# Nanobody variants against a bacterial ShKT domain-containing protein

The starting design is a 125-residue nanobody (VHH) that the model cannot place with confidence on its target, a bacterial ShKT domain-containing protein. All structures and binding outcomes here are computational estimates, and none has been measured.

Target sequence, possibly one domain of the protein: MEYYVNAQRQPNGDHEVHEERCTYMPGAANRRYLGSFSNCYAAVAAAKQIYPAANGCLHCCPACHTG

Starting nanobody: EVQLLESGGGLVQPGGSLRLSCAASGFTGDHDLMSWVRQAPGKGPEWVSGIMEGSGDTYYARSVKGRFTISRDNSKNTLYLQMNSLRAEDTAVYYCANLAILVRGGRMYVKGEYRGQGTLVTVSS

The two are predicted to dock like this:
Amino acid sequence: MEYYVNAQRQPNGDHEVHEERCTYMPGAANRRYLGSFSNCYAAVAAAKQIYPAANGCLHCCPACHTG
Amino acid sequence: EVQLLESGGGLVQPGGSLRLSCAASGFTGDHDLMSWVRQAPGKGPEWVSGIMEGSGDTYYARSVKGRFTISRDNSKNTLYLQMNSLRAEDTAVYYCANLAILVRGGRMYVKGEYRGQGTLVTVSS
């Protein structure tokens, strides 16, 4: 599964991680490609190395969403 | 306490190869992701590659897939990054990083995040 992280912070300060087909995916100018991951645990872990406040999208990555 | 020490950086010509090493100790999580993260001059950090402790699953950023290989020697607690077909855009300080993860009830929790001091890789003619 291909994952992206939103380069823009949400109002709560989080950078959300999305699967490639998430309906809440930000536009191309605001997303950063992370890579192909077998699950959101690895994808969010990778995103946190770029943005410490990275968090799973509640809709496409609910197991990795905190808050 | 997790301790991370990178080595193996240097100057290499385009098309060349380097092997980075990361001596790691003090793991605290059930499912640690060990990663290489790089930061080019004047740029933000870029996640490069990772390996999940336990499962051994490996992951690569699109920019390095097919050129870089991440591996781990379990007997030495050492993480490696074999970098082949190096390009000028691979020039960066490379950091070894550990994210300690706890998975309970199918949910992810972060126990800790660690990063070493980095090793410089310069790819230039």
């Amino acid at each position: 599964m291909e994952y992206y992280v939103n380069a823009q912070r949400q109002p709560n300060g989080d950078h959300e991680v999305h699967e490639e087909r998430c309906t809440y995916m930000p536009g191309a100018a605001n997303r950063r490609y992370l890579g192909s991951f077998s699950n959101c645990y690895a994808a969010v872990a990778a995103a946190k190395q770029i943005y410490p406040a990275a968090n799973g999208c509640l809709h496409c990555c609910p197991a990795c969403h905190t808050g | 306490e997790v301790q991370l020490l990178e080595s193996g950086g240097g100057l290499v010509q385009p098309g060349g190869s380097l092997r980075l090493s990361c001596a790691a100790s003090g793991f605290t999580g059930d499912h640690d992701l060990m990663s290489w993260v790089r930061q080019a001059p004047g740029k933000g950090p870029e996640w490069v590659s990772g390996i999940m402790e336990g499962s051994g699953d490996t992951y690569y950023a699109r920019s390095v897939k097919g050129r870089f290989t991440i591996s781990r020697d379990n007997s030495k607690n050492t993480l490696y990054l074999q970098m082949n077909s190096l390009r000028a855009e691979d020039t960066a300080v490379y950091y070894c990083a550990n994210l300690a993860i706890l998975v309970r009830g199918g949910r992810m929790y972060v126990k800790g995040e660690y990063r070493g001091q980095g090793t410089l890789v310069t790819v230039s003619s």

Residues are numbered sequentially along each chain, not by an antibody scheme. CDR1, CDR2 and CDR3 are the nanobody's variable loops, and the framework is the scaffold that holds them. Each candidate is made from, and compared with, the best design so far, called the incumbent.

## 1. G106Y

What happens when the binder's Gly106, in CDR3, becomes tyrosine?

Result: The candidate ranks lower, and glycine stays. Neither design has a reliable placement, so contacts cannot explain the difference. Glycine allows backbone shapes that are difficult for other residues, and the loop may need that freedom.

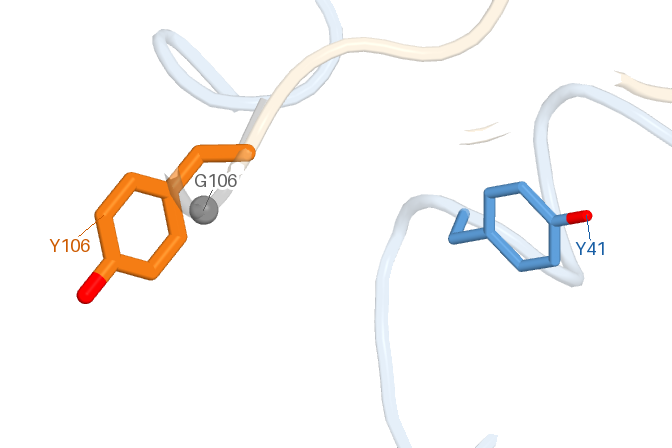
G106Y is shown near target Tyr41, with the old residue in gray, the new side chain in orange and the target in blue. Here and below, any dashes link polar atoms that lie close in one sampled model; some don't hold up in repeat predictions, and the text doesn't count them.

## 2. Y59S

How does a small serine fare in place of the binder's Tyr59, in CDR2?

Result: Y59S is predicted to impair binding and is set aside. The binder's position is uncertain before and after. Serine keeps a hydroxyl but gives up the aromatic ring, which suggests that tyrosine's reach or broad surface is useful.

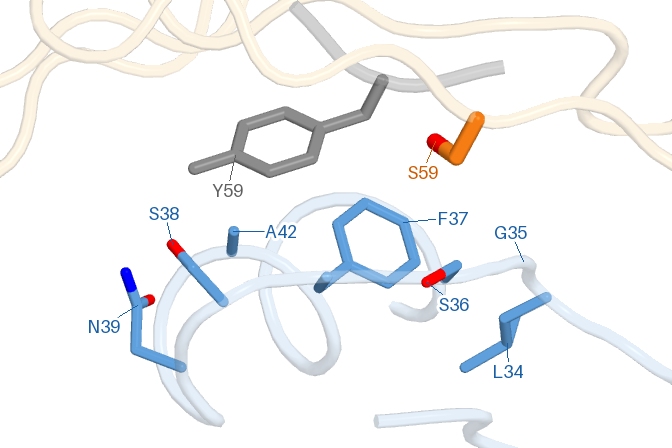
Y59S is shown with nearby target residues, including Phe37, Ser38 and Ala42.

## 3. L99Y

What does tyrosine do in place of the binder's Leu99, at the start of CDR3?

Result: The candidate is less likely to bind, by the model, and the incumbent stands. Tyrosine is longer than leucine and may be harder to accommodate, though neither design docks clearly enough to show this.

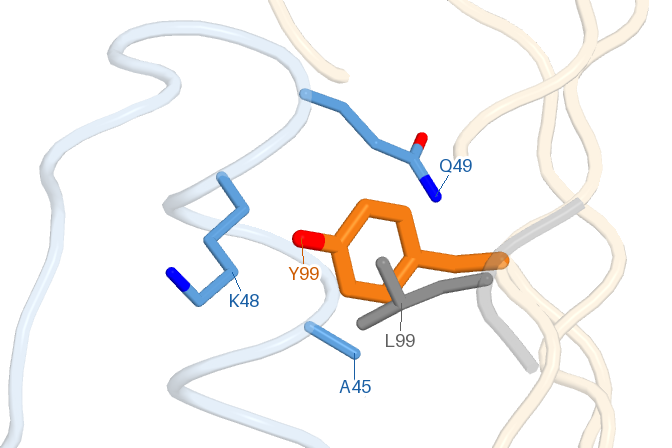
L99Y is shown beside target Ala45, Lys48 and Gln49.

## 4. Y59H

How does histidine compare with tyrosine at binder position 59?

Result: Y59H ranks lower, so tyrosine remains. Again there are no dependable contacts to compare. Histidine offers a smaller, more polar ring, and its result suggests that being aromatic is not enough at this position.

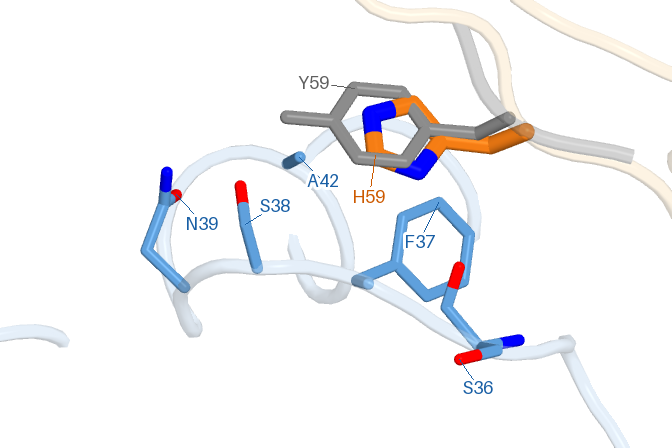
Y59H is shown near target Ser36, Phe37, Ser38, Asn39 and Ala42.

## 5. E113I

What follows from changing the binder's Glu113, in CDR3, to isoleucine?

Result: The mutation is predicted to impair binding and is dropped. It exchanges a negative charge for a branched hydrocarbon. With both complexes unresolved, the loss cannot be traced to a particular contact.

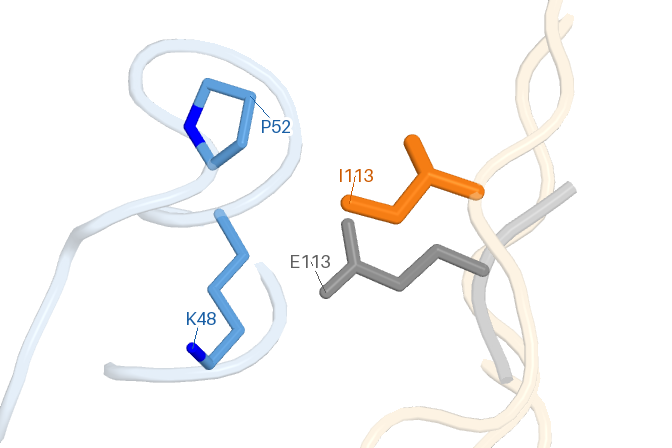
E113I is shown with target Lys48 and Pro52.

## 6. L33Y

What happens when the binder's Leu33, in CDR1, becomes tyrosine?

Result: L33Y is predicted to improve binding, and this candidate becomes the incumbent. The previously unplaced binder now takes a defined position, with its Tyr33 resting against Ala45 in a target helix. Alanine's short side chain leaves room for a ring to approach the helix, so tyrosine may cover this surface better than leucine can.

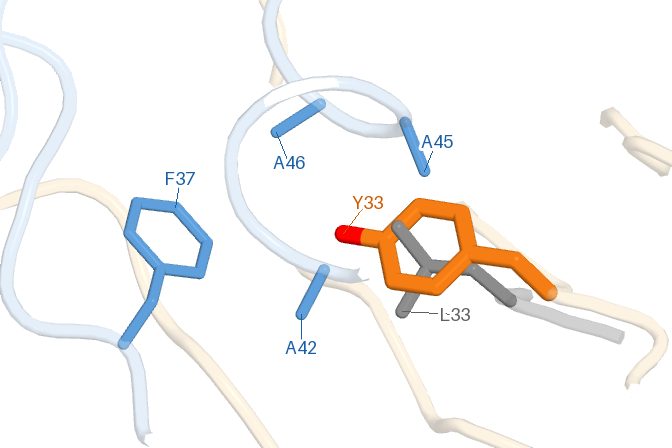
L33Y is shown among target Phe37, Ala42, Ala45 and Ala46.

## 7. E113I

How does E113I fare now that the binder carries Tyr33?

Result: The candidate ranks lower, and glutamate is retained. In the incumbent, Glu113 only grazes target Lys48 and Pro52, yet with isoleucine the model loses confidence in the placement. Opposite charges attract even without tight packing, which may explain the value of glutamate near that lysine.

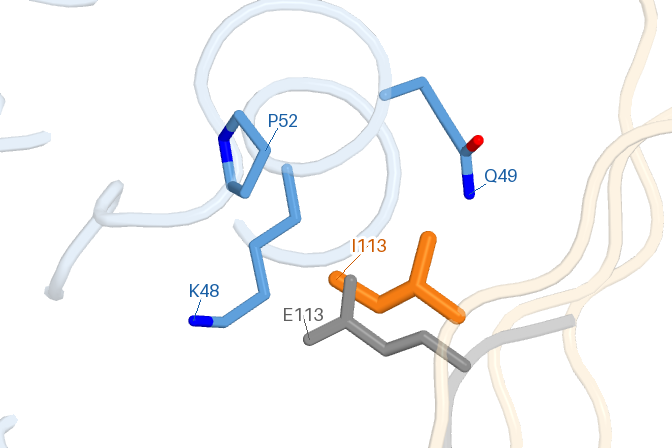
E113I is shown beside target Lys48, Gln49 and Pro52.

## 8. M108I

What is the effect of isoleucine in place of the binder's Met108, in CDR3?

Result: M108I ranks far lower and is not kept. Met108 nestles against target Tyr41, Val44 and Cys64, while its backbone forms a hydrogen bond with the backbone of target Ala63. The candidate has no settled position.

Both residues are hydrophobic, but methionine is slender and flexible, whereas isoleucine branches next to the backbone. That shape may fit the patch poorly and could disturb the backbone pairing too.

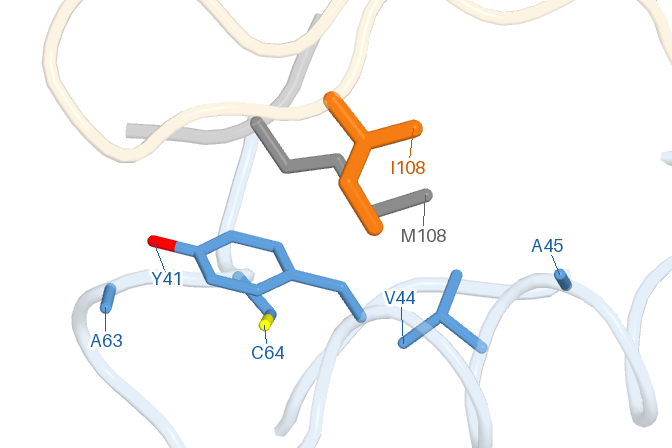
M108I is shown with target Tyr41, Val44, Ala45, Ala63 and Cys64.

## 9. L99V

What is the effect of shortening the binder's Leu99 to valine?

Result: The candidate ranks higher, making L33Y+L99V the incumbent. Leu99 lies against target Ala45 and Lys48. Val99 keeps the Ala45 contact and gives up Lys48, against which the binder's Glu113 now packs. The smaller side chain may leave room for glutamate and lysine to meet, a reading that also fits the lower rank of bulky tyrosine here.

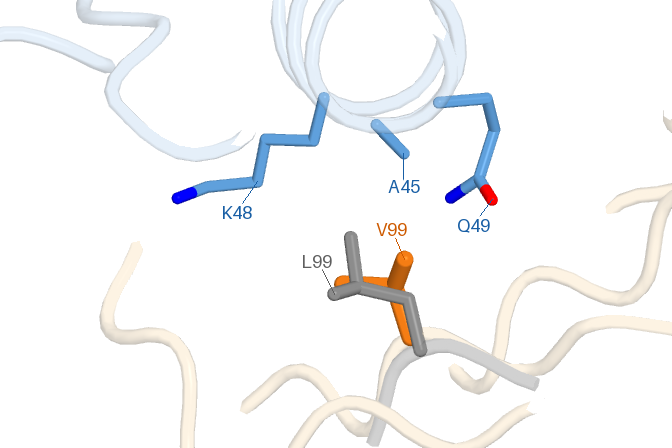
L99V is shown near target Ala45, Lys48 and Gln49.

## 10. Y59T

How does the incumbent respond to threonine in place of its Tyr59?

Result: Y59T is predicted to impair binding greatly and is discarded. Tyr59 lies against target Phe37 and Ala42 and forms a hydrogen bond with target Ser38. With threonine, no reliable arrangement emerges. Like serine, it has a hydroxyl but is probably too short to supply the same packing and hydrogen bond.

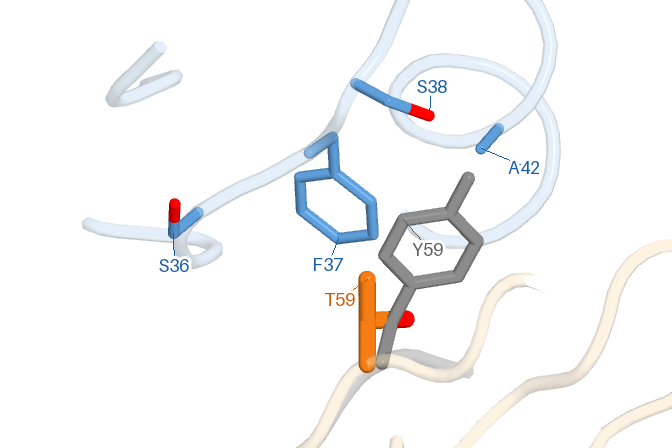
Y59T is laid onto the earlier design's pose, near target Ser36, Phe37, Ser38 and Ala42.

## 11. E113W

What does tryptophan do in place of the binder's Glu113?

Result: By the model, the candidate is far less likely to bind, so the incumbent holds. Glu113 packs against target Lys48 and forms a salt bridge with it, a close pairing of opposite charges. The tryptophan variant cannot be placed confidently. Its neutral ring cannot make that bridge, and its bulk may add to the cost.

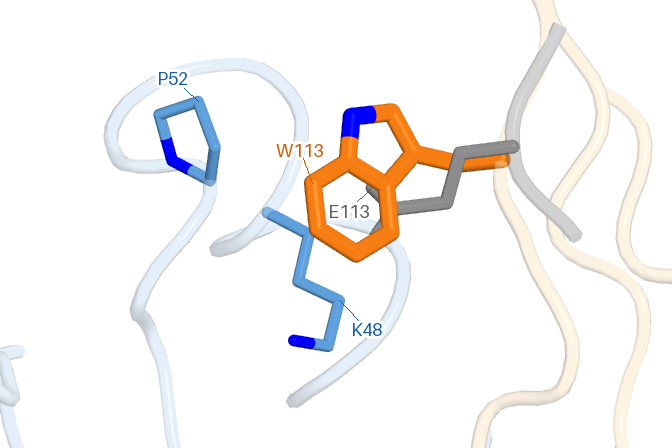
E113W is shown beside target Lys48 and Pro52.

## 12. G54N

What happens when the binder's Gly54, in CDR2, becomes asparagine?

Result: G54N is predicted to improve binding, and the incumbent becomes L33Y+G54N+L99V. Neither residue touches the target consistently, so the contacts do not explain the gain. Asparagine might influence the shape of the loop between the binder's Met52 and Tyr59, but that is conjecture.

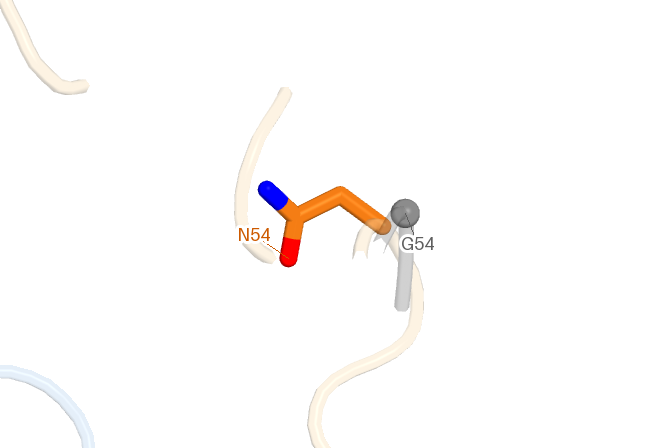
G54N is shown with no target residue close enough to be drawn.

## 13. E113I

How does E113I fare in a binder carrying L33Y+G54N+L99V?

Result: It ranks lower, and Glu113 stays. This time the candidate keeps a defined position, allowing a direct comparison. Ile113 still packs against target Lys48, and the binder's Val110 gains contact with that lysine, but the salt bridge is gone. Nonpolar packing against lysine apparently does not make up for the lost charge pairing.

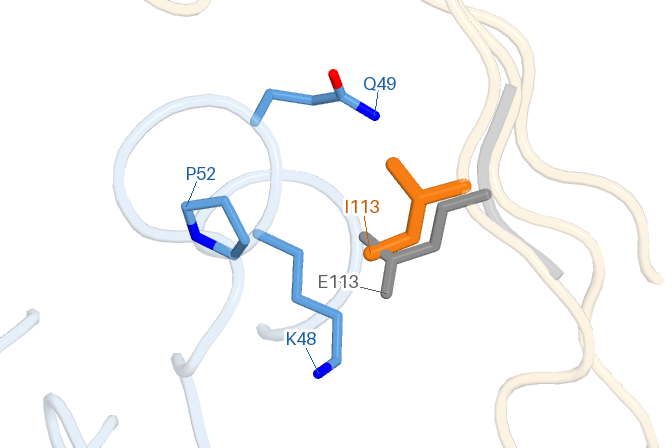
E113I is shown near target Lys48, Gln49 and Pro52.

## 14. M52Y

What follows from replacing the binder's Met52, in CDR2, with tyrosine?

Result: The candidate ranks far lower, leaving methionine in place. Met52 sits against Tyr41 and Ala42 on the target helix, whereas the variant's placement is uncertain. A flexible methionine can adapt to the space beside the target's aromatic ring, where a rigid tyrosine may not fit.

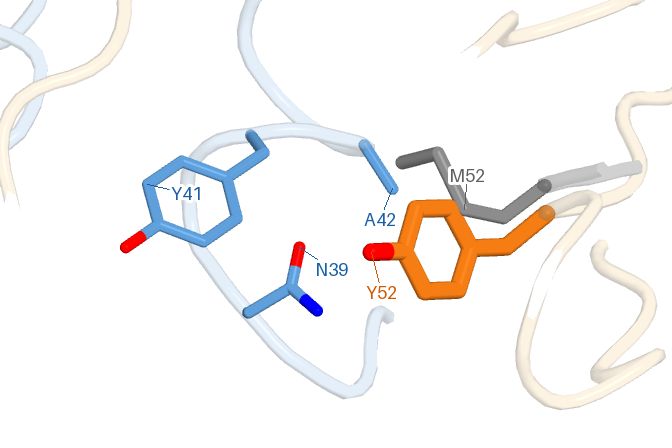
M52Y is overlaid on the earlier design's pose, beside target Asn39, Tyr41 and Ala42.

## 15. S35N

How does asparagine compare with the binder's Ser35, at the end of CDR1?

Result: S35N is predicted to impair binding severely and is not carried forward. Ser35 only brushes target Gln49, and the candidate has no convincing placement. So light a contact hardly explains so large a loss. The larger asparagine may crowd the interface or neighboring binder residues.

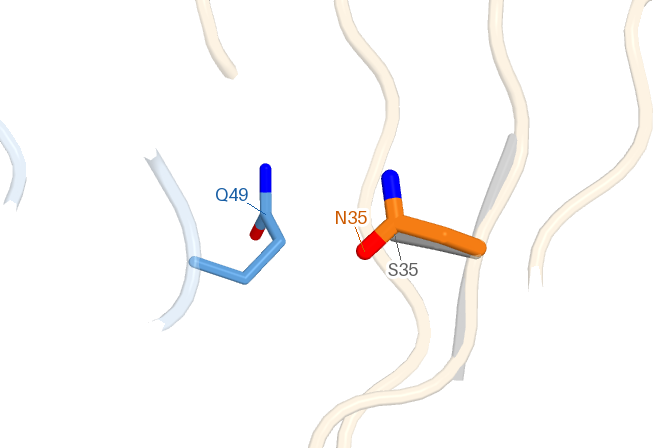
S35N is laid onto the earlier design's pose, near target Gln49.

## 16. D57N

What happens when the binder's Asp57, in CDR2, becomes asparagine?

Result: The model finds this candidate far less likely to bind, and aspartate is kept. Asp57 makes only glancing contact with target Ser38. Asn57 forms a hydrogen bond with that serine, and the binder's Val110 gains packing against target Lys48.

These contacts do not explain the decline. The two side chains are similar in size, so aspartate's charge may matter, perhaps in organizing CDR2. A new hydrogen bond does not guarantee a higher rank.

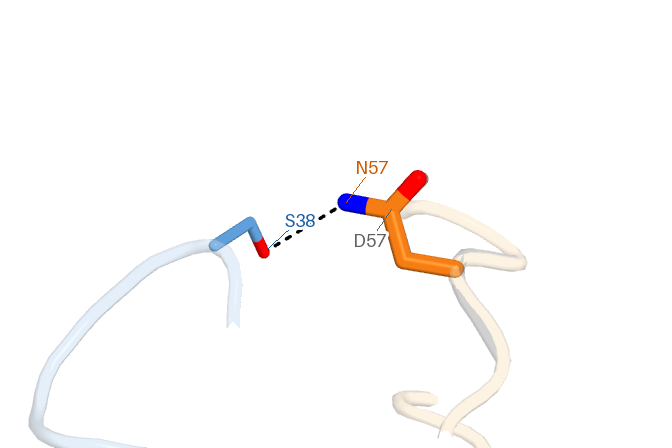
D57N is shown beside target Ser38.

## 17. Y59F

How does phenylalanine fare in place of the binder's Tyr59?

Result: Y59F ranks far lower, and the incumbent is unchanged. Phenylalanine retains the ring that tyrosine lays against target Phe37 and Ala42, but lacks the hydroxyl for hydrogen bonding to target Ser38. The model no longer settles on a placement. Together with the serine, histidine and threonine results, this suggests that the position needs both the ring and the hydroxyl at its tip.

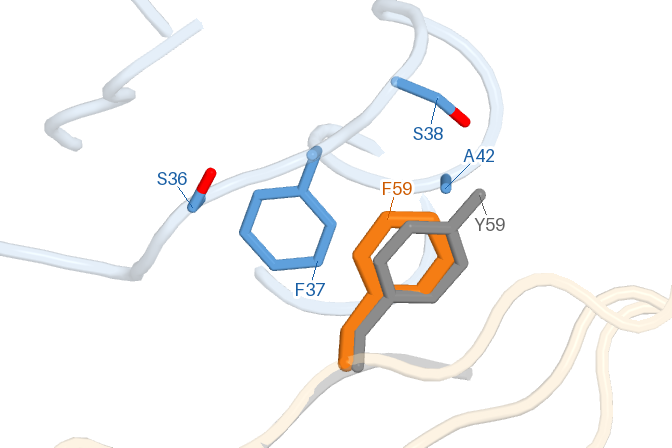
Y59F is overlaid on the earlier design's pose, with target Ser36, Phe37, Ser38 and Ala42.

## 18. V103Y

What is the effect of tyrosine in place of the binder's Val103, in CDR3?

Result: V103Y is predicted to impair binding greatly, so valine stays. Val103 rests against target Tyr41, while the candidate cannot be positioned reliably. The binder's Met52, Gly106 and Met108 also gather around that target residue, probably leaving little room for another ring.

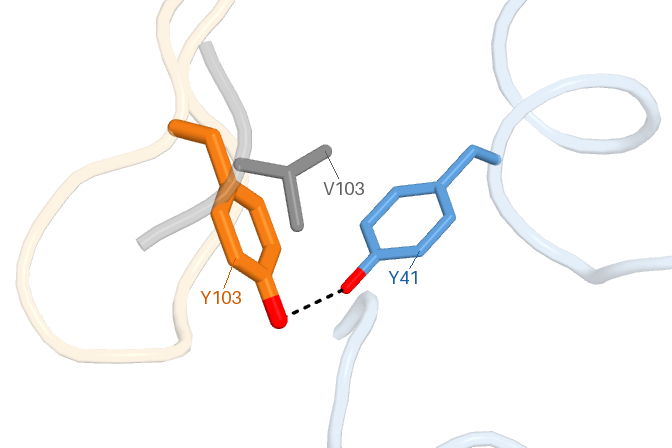
V103Y is shown near target Tyr41.

## Which design ranks highest?

The best design carries L33Y+G54N+L99V and ranks far above the start. Its interface is predicted with moderate confidence.

Final nanobody: EVQLLESGGGLVQPGGSLRLSCAASGFTGDHDYMSWVRQAPGKGPEWVSGIMENSGDTYYARSVKGRFTISRDNSKNTLYLQMNSLRAEDTAVYYCANVAILVRGGRMYVKGEYRGQGTLVTVSS

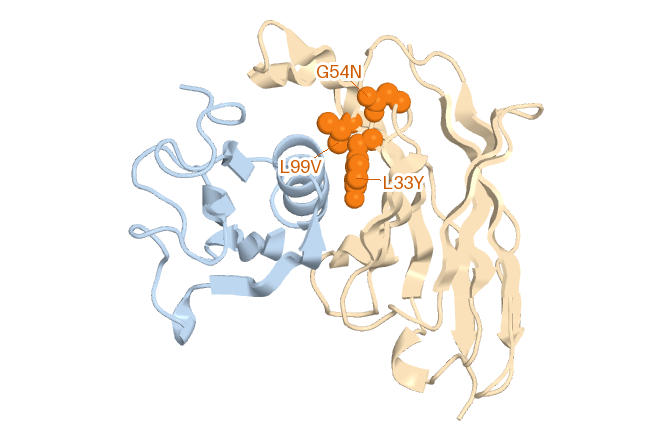
The whole final complex shows the target in pale blue, the binder in pale orange and the side chains that differ from the start as orange spheres.

## What does this target want from a binder?

The predictions favor covering the target's helical face, from Tyr41 to Ile50, with closely sized side chains. The binder's aromatic Tyr33 spans target Ala42, Ala45 and Ala46, and its compact Val99 also meets Ala45. Around target Tyr41, the favored binder residues are flexible Met52 and Met108, small Val103, and Gly106, which offers a backbone hydrogen bond. Met108 also reaches target Val44 and Cys64.

Specific polar partners are favored too. Binder Tyr59 combines ring packing with a hydrogen bond to target Ser38, and negatively charged binder Glu113 pairs with target Lys48. The binder's Arg107 and Met108 form hydrogen bonds to the backbone of target His65 and Ala63, respectively.

The framework adds modelled contacts that no candidate tests. Binder Trp47 lies against target Phe37, Ala46, Gln49 and Ile50, while binder Val37, Pro45 and Arg62 meet target Gln49, Ile50 and Tyr33, respectively.

For reasons the contacts leave open, the predictions also prefer Ser35, Asn54 and Asp57 in the binder. They disfavor large rings at binder positions 52, 99, 103, 106 and 113, branched isoleucine at 108, loss of the negative charge at 57 or 113, and every tested replacement of Tyr59.